User: The target is a PemK-like protein from Desulfitobacteriaceae.

Target sequence: MIRMEFSVGDIFWLDVEFEDDSFSSKRRPSIIVGGTADELFVLVSTTSQPPSNSSSYYDQFKIPILNWRNNGFTKPSWVKGLFLLRYSSEYLISVVKPEDYIIKMDENSFNYLVNELEIIHGRNK

Starting minibinder: MILVEIEIFRDERGELQFEIRVGDGVSDERLLRILEALLEEAEDRGNRRAYRQVMRKYEEVKRRLQ

The two are predicted to dock like this:
């Protein structure tokens, strides 16, 4: 629908679209953490795989989602904070439908998430 | 300073593209670890095109470190 609106803190399902092989796309909850409604959004994706003591560089940037149950998650989850995902609003409108919307993250949990992302990505502040 | 950012968009032919941006001043050693993490993400997403693109950059950086 062309009137789909996105705002900071929104959580919704997002599929992986460009798979060249057999069906292996996966739906992941994603959170809008920045940007404007008219032009460009910064998102982070989530996982239910907790960080481990493995040598994976990936795991050191997982951020726990506080109050995950109240934020629409069915089990403990983490933000994959190493990657910031930038999408145009035009692209998001084309792939996210109203039924993919989950909830708006509560203010305290969102503030924690943003502070942790700023530590990872904006160290000089 | 952004450590890693992935821009996702459709080009003029309608094909989905992504561009990986890594923060200024990241050493080749750290870049190699970041690229390993990107391979894990591409594998988790089942994105074979992304996997190949990241693998090619990974091999390039690896050669610079030898």

All structures and binding outcomes here are computed predictions, not measurements.

Up, down, or flat: binding after the binder substitutions Arg10Lys, Phe18Trp and Arg30Glu?

Reply: Predicted to go far up, making this mutant the baseline. On the binder's first helix, Glu30 keeps the hydrogen bond to target Tyr57 and now also rests against it. On the first strand, Lys10 still touches target Tyr91 but loses the salt bridge to Glu17. Trp18, on the second strand, has no steady target contact, and binder Leu16 and Asn47 lose touch with target Phe18. The closer fit at Tyr57 may help, but no single substitution can take the credit.

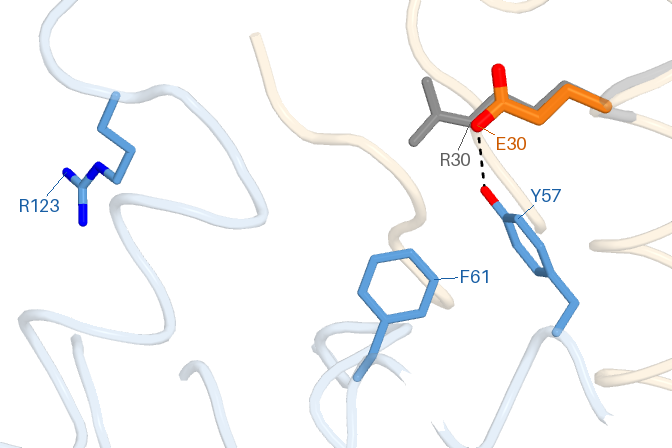
Arg30Glu, with the old side chain gray, the new one orange, and target Tyr57, Phe61 and Arg123 blue. Here and below, any dashes link polar atoms that lie close in one sampled model; the text counts only contacts that most of the models share.

User: How would Val4Met, Ile6Gln and Asp44Trp change the interaction with the target?

Reply: They are predicted to weaken it greatly, leaving no reliable bound structure. In the baseline, binder Val4 and Ile6 pair backbones with a target strand and cover its Leu82, Phe83 and Leu85, while binder Asp44 forms salt bridges with target Lys26, Arg28 and Lys80. A polar glutamine on a hydrophobic patch and the lost negative charge are both plausible causes.

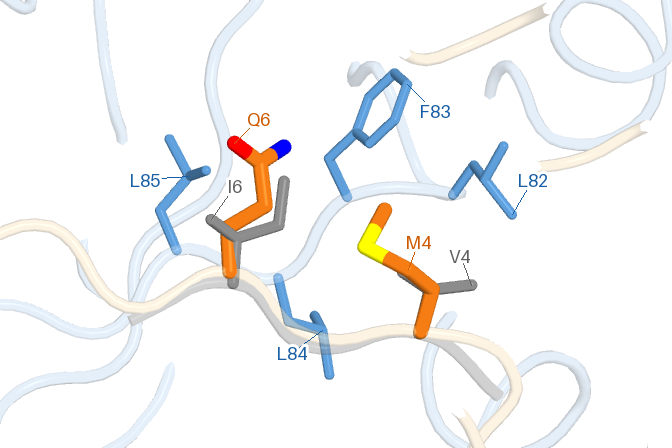
Ile6Gln and Val4Met beside target Leu82, Phe83, Leu84 and Leu85.

User: Are Glu5Asp, Ile6Trp and Glu7Arg harmful or helpful?

Reply: Very harmful, by the prediction. In the binder's first strand, Asp5 keeps the salt bridge to target Arg86, and Trp6 keeps the backbone pairing but loses target Phe83. Binder Arg7 lies against Arg86 as the glutamate did, which may bring repulsion between like charges.

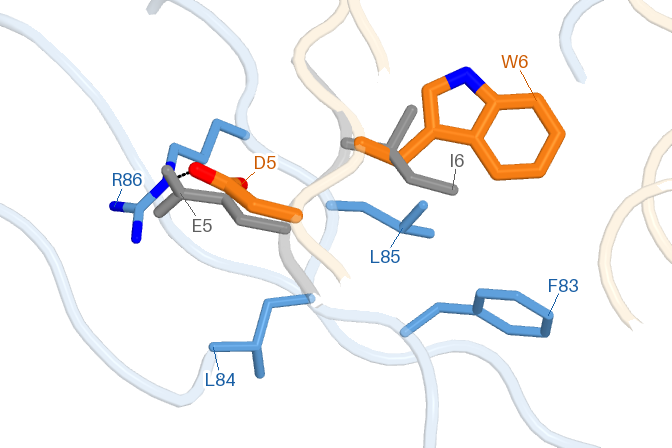
Ile6Trp and Glu5Asp with target Phe83, Leu84, Leu85 and Arg86.

User: Up, down, or flat after Arg33Tyr?

Reply: Predicted binding goes sharply down. This first-helix position still meets target Tyr57, but binder Glu30 no longer packs there, Leu3 leaves target Phe61, and Met1 loses its backbone hydrogen bond to target Gly122. A rigid ring may fit less easily than flexible arginine, shifting the binder.

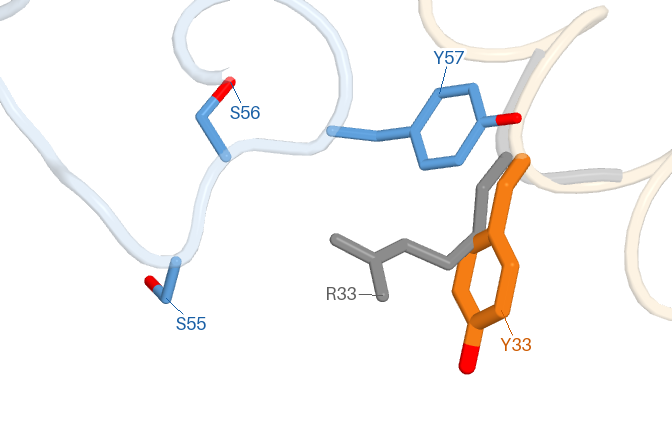
Arg33Tyr near target Ser55, Ser56 and Tyr57.

User: How would Arg45Lys change the interaction?

Reply: It would weaken it severely in the model, which cannot place the mutant with confidence. Binder Arg45, at the end of the first helix, leans on target Val16. Lysine preserves the charge, so arginine's reach or its flat guanidinium group probably matters.

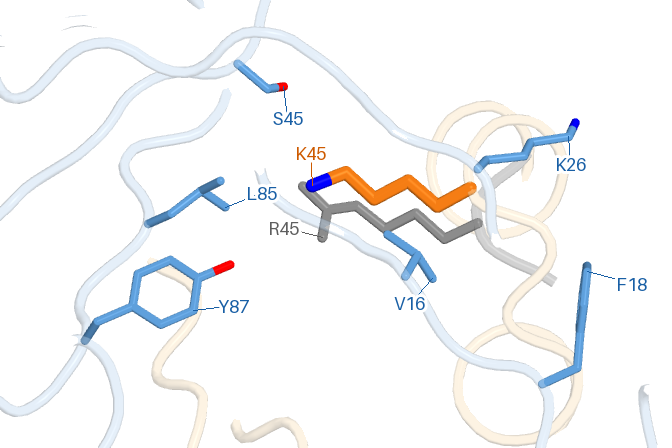
Arg45Lys with target Val16, Phe18, Lys26 and Tyr87.

User: Do Ile6Phe, Arg33Phe and Arg49Lys harm or help?

Reply: They apparently do great harm, and no dependable complex is predicted. In the baseline, binder Ile6 touches target Phe83 and Leu85, Arg33 meets target Tyr57, and Arg49 on the second helix forms a salt bridge with target Glu19. Either new ring might crowd its site, or lysine might fall short, but the effects cannot be separated.

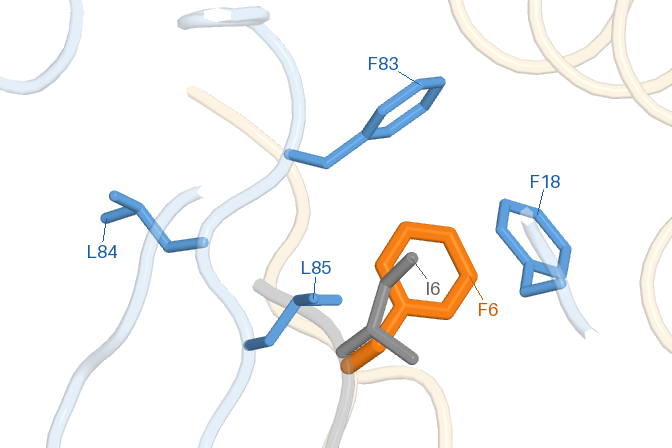
Ile6Phe among target Phe18, Phe83, Leu84 and Leu85.

User: Up, down, or flat with Ile6Trp alone?

Reply: Down, in the prediction. The backbone hydrogen bonds to target Leu84 and Arg86 survive, and binder Ile8 gains contact with target Leu85, but position 6 again loses target Phe83. Compact, strand-favoring isoleucine seems to suit this patch better than a broad ring.

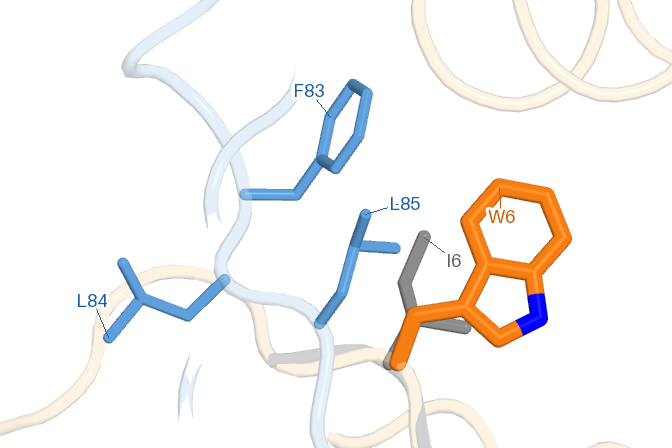
Ile6Trp beside target Phe83, Leu84 and Leu85.

User: What would Ile2Tyr do to the interaction?

Reply: It is predicted to strengthen it, so Tyr2 joins the baseline. This residue in the binder's opening loop keeps its backbone hydrogen bond to target His121. Elsewhere, binder Glu5 gains contact with target Leu84 and Arg45 gains a salt bridge to target Glu17, while Met1 loses its bond to target Gly122. The ring adds no steady contact, so the benefit may be indirect.

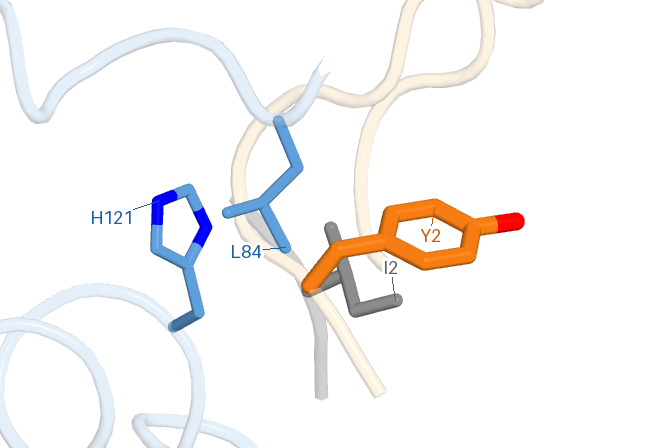
Ile2Tyr with target Leu84 and His121.

User: Is Glu41Arg harmful or helpful?

Reply: Very harmful, apparently, with no trustworthy binding mode predicted. From the binder's first helix, Glu41 makes a hydrogen bond to target Tyr58, a salt bridge to Lys80 and a contact with Phe83. Reversing its charge probably turns attraction to Lys80 into repulsion.

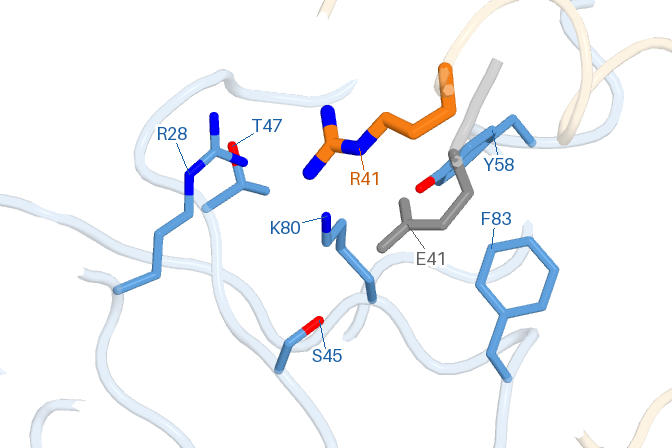
Glu41Arg, laid onto the earlier design's pose, with target Arg28, Tyr58, Lys80 and Phe83.

User: Up, down, or flat after Trp18His, Asp24Asn and Leu38Tyr?

Reply: Far down, as modelled. Binder His18 lacks the hydrogen bond that Trp18 makes to target Glu17 in the current baseline, and the loop residue Asn24 only grazes target Asn124. On the first helix, Tyr38 still meets target Phe83, but nearby Glu40 loses its contact with target Tyr58, and Glu41 its hydrogen bond to it. The larger ring may displace the helix, though it is not tested alone.

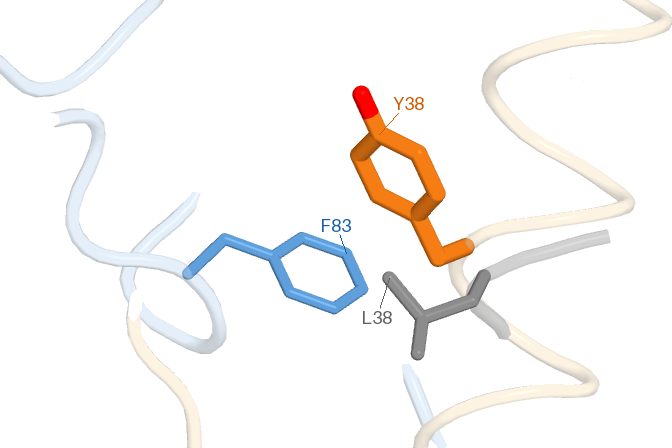
Leu38Tyr next to target Phe83.

User: How would Tyr2Leu change the interaction?

Reply: It is expected to weaken it greatly. The backbone hydrogen bond to target His121 gives way to a glancing touch. Tyrosine outperforms both leucine and isoleucine here, perhaps because its ring helps position the binder's opening loop.

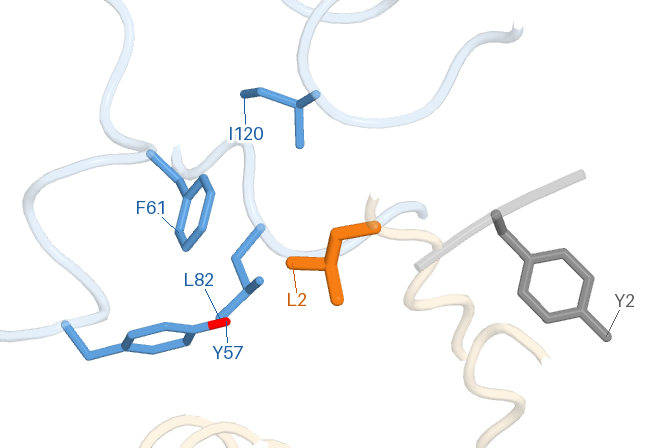
Tyr2Leu, with the old binder laid onto the new pose, near target Tyr57, Phe61, Leu82 and Ile120.

User: Are Ile8Met, Ile34Val and Leu38Phe harmful or helpful?

Reply: Very harmful in the prediction, which leaves the binder's placement uncertain. In the baseline, binder Ile8 pairs backbones with target Arg86 and touches Glu17 and Tyr87, while binder Ile34 and Leu38 meet target Tyr57 and Phe83, respectively. All the replacements are hydrophobic, which suggests that shape matters at one or more of these sites.

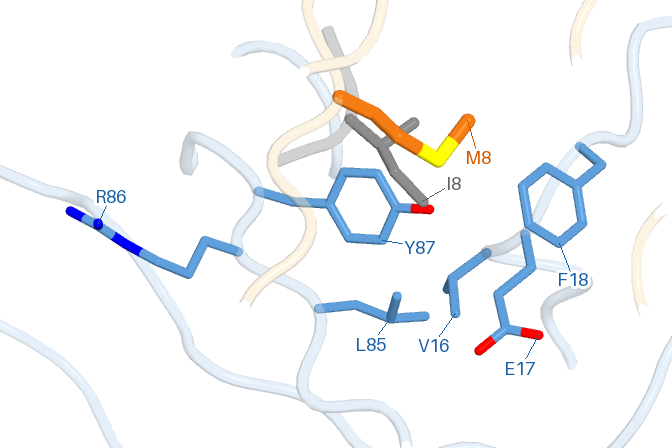
Ile8Met with target Glu17, Phe18, Arg86 and Tyr87.

User: Up, down, or flat after Glu5Tyr?

Reply: Computed binding drops steeply. Binder Tyr5 still lies against target Leu84 and Arg86 and also reaches Val42, but it cannot form the salt bridge to Arg86. Binder Arg45 loses its bridge to target Glu17, while Asp44 gains one to target Lys26. The added contacts apparently do not make up for the missing charge.

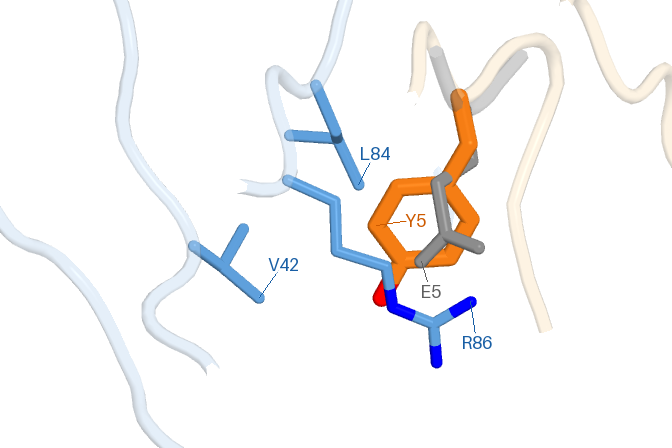
Glu5Tyr beside target Val42, Leu84 and Arg86.

User: How would Asn47Met affect the interaction?

Reply: The prediction is a large weakening. In the loop between the binder's helices, Asn47 only brushes target Glu17 and Glu19, and methionine brushes just Glu19. The salt bridge from binder Arg45 to target Glu17 also disappears. These changes hardly explain so large a drop, though asparagine may support a turn that methionine does not.

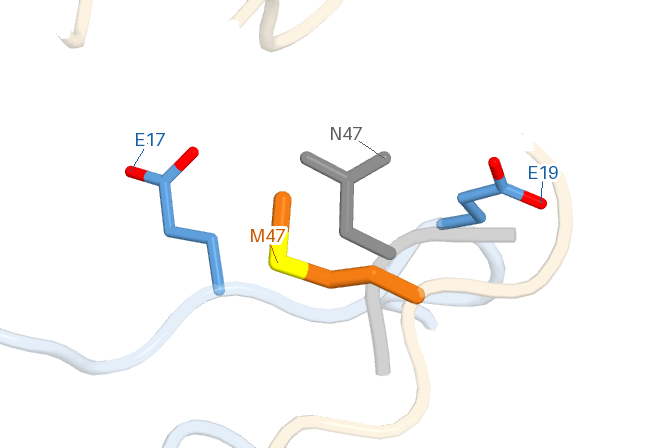
Asn47Met near target Glu17 and Glu19.

User: Is Val22Ile harmful or helpful?

Reply: Helpful, according to the prediction, and Ile22 enters the baseline. Neither side chain at this second-strand position makes steady contact with the target, so the contacts do not explain the gain. The extra carbon might improve the binder's own packing. The bridge from binder Arg45 to target Glu17 is lost here too, suggesting it is dispensable.

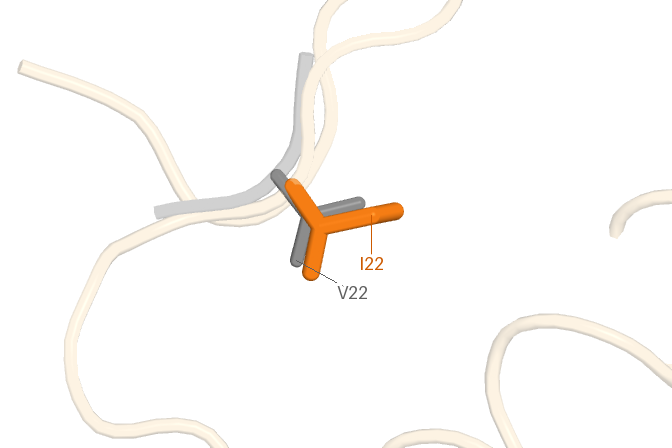
Val22Ile, with no target residue close enough to be drawn.

User: Up, down, or flat after Ala37Thr?

Reply: Far down, in the model. On the binder's first helix, Ala37 nestles against target Tyr57 and Tyr58. Threonine keeps Tyr58 but trades Tyr57 for Leu82 and Phe83, while binder Glu40 loses its contact with Tyr58, and Glu41 its hydrogen bond. A branched side chain probably keeps the helix from seating properly.

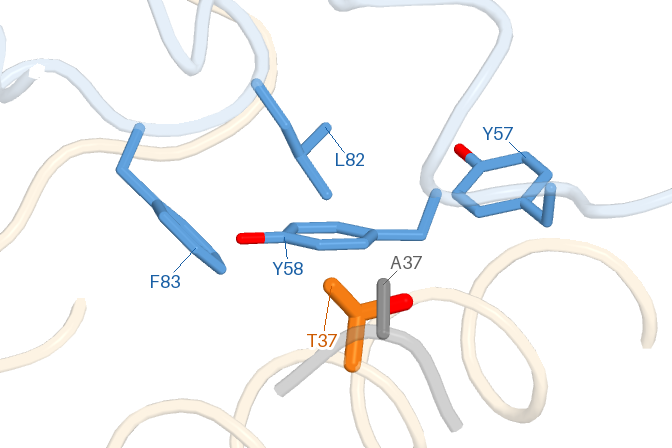
Ala37Thr among target Tyr57, Tyr58, Leu82 and Phe83.

User: How would Glu41Val change the interaction?

Reply: It would greatly weaken predicted binding. Valine touches target Phe18, Tyr58 and Phe83, but gives up the hydrogen bond to Tyr58 and the salt bridge to Lys80. Binder Asp44 also loses its bridges to target Arg28 and Lys80. Together with Glu41Arg, this suggests that the site needs a negative charge.

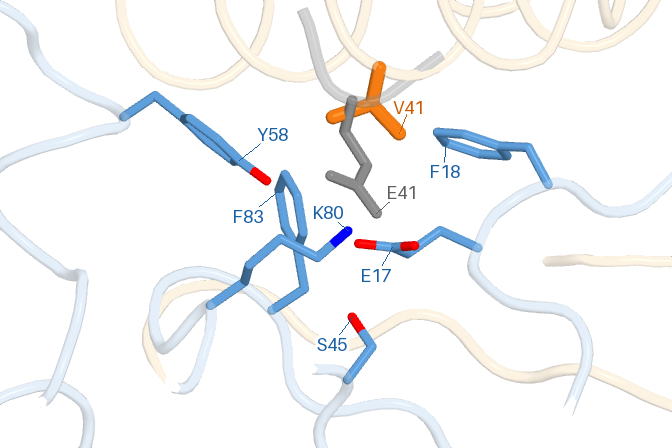
Glu41Val with target Phe18, Tyr58, Lys80 and Phe83.

User: Is Leu38Met harmful or helpful?

Reply: Very harmful, as computed. Methionine keeps the contact with target Phe83, and binder Tyr2 settles against target His121, but Leu3 loses target Arg123 and Glu40 loses target Tyr58. Leucine's branched shape may hold the helix in place better than a flexible chain.

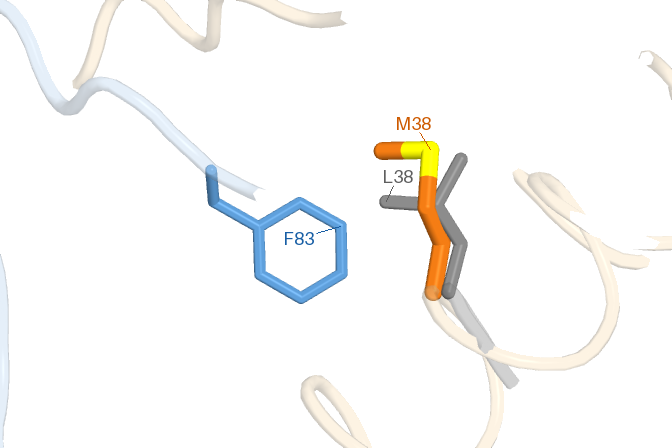
Leu38Met beside target Phe83.

User: Which design is best overall?

Reply: The one carrying Ile2Tyr, Arg10Lys, Phe18Trp, Val22Ile and Arg30Glu. It is predicted to bind far better than the start, with a confidently modelled interface.

Its sequence: MYLVEIEIFKDERGELQWEIRIGDGVSDEELLRILEALLEEAEDRGNRRAYRQVMRKYEEVKRRLQ

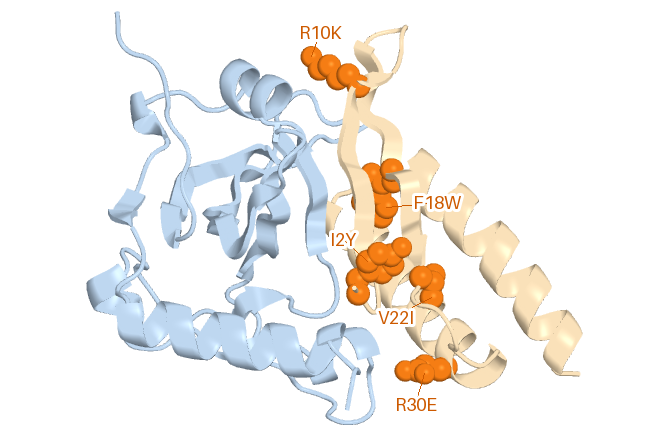
The whole final complex, with the target pale blue, the binder pale orange, and side chains that differ from the start as orange spheres.

User: What does this target want from a binder?

Reply: The predictions favor a binder strand that pairs with the target's backbone at Leu84 and Arg86. Its branched hydrophobic residues Val4, Ile6 and Ile8 cover target Leu82, Phe83, Leu85 and Tyr87, and its Glu5 offers a negative charge to target Arg86.

On the binder's first helix, they favor arginine at 33 beside target Tyr57, a small alanine at 37, leucine at 38 against target Phe83, and arginine at 45 against target Val16. Binder Glu41 serves target Tyr58 and Lys80. The best design also pairs Asp44 with target Arg28 and Lys80, and Glu30 with target Tyr57 and Arg123, although neither is tested alone. Tyr2, Ile22 and Asn47 are preferred in the binder despite little side-chain contact with the target.

The predictions argue against bulky rings at binder positions 6 and 33, removing the acids at 5 and 41, and enlarging 37. Even conservative swaps such as Arg45Lys and Leu38Met are costly, so shape appears to matter alongside charge and hydrophobicity.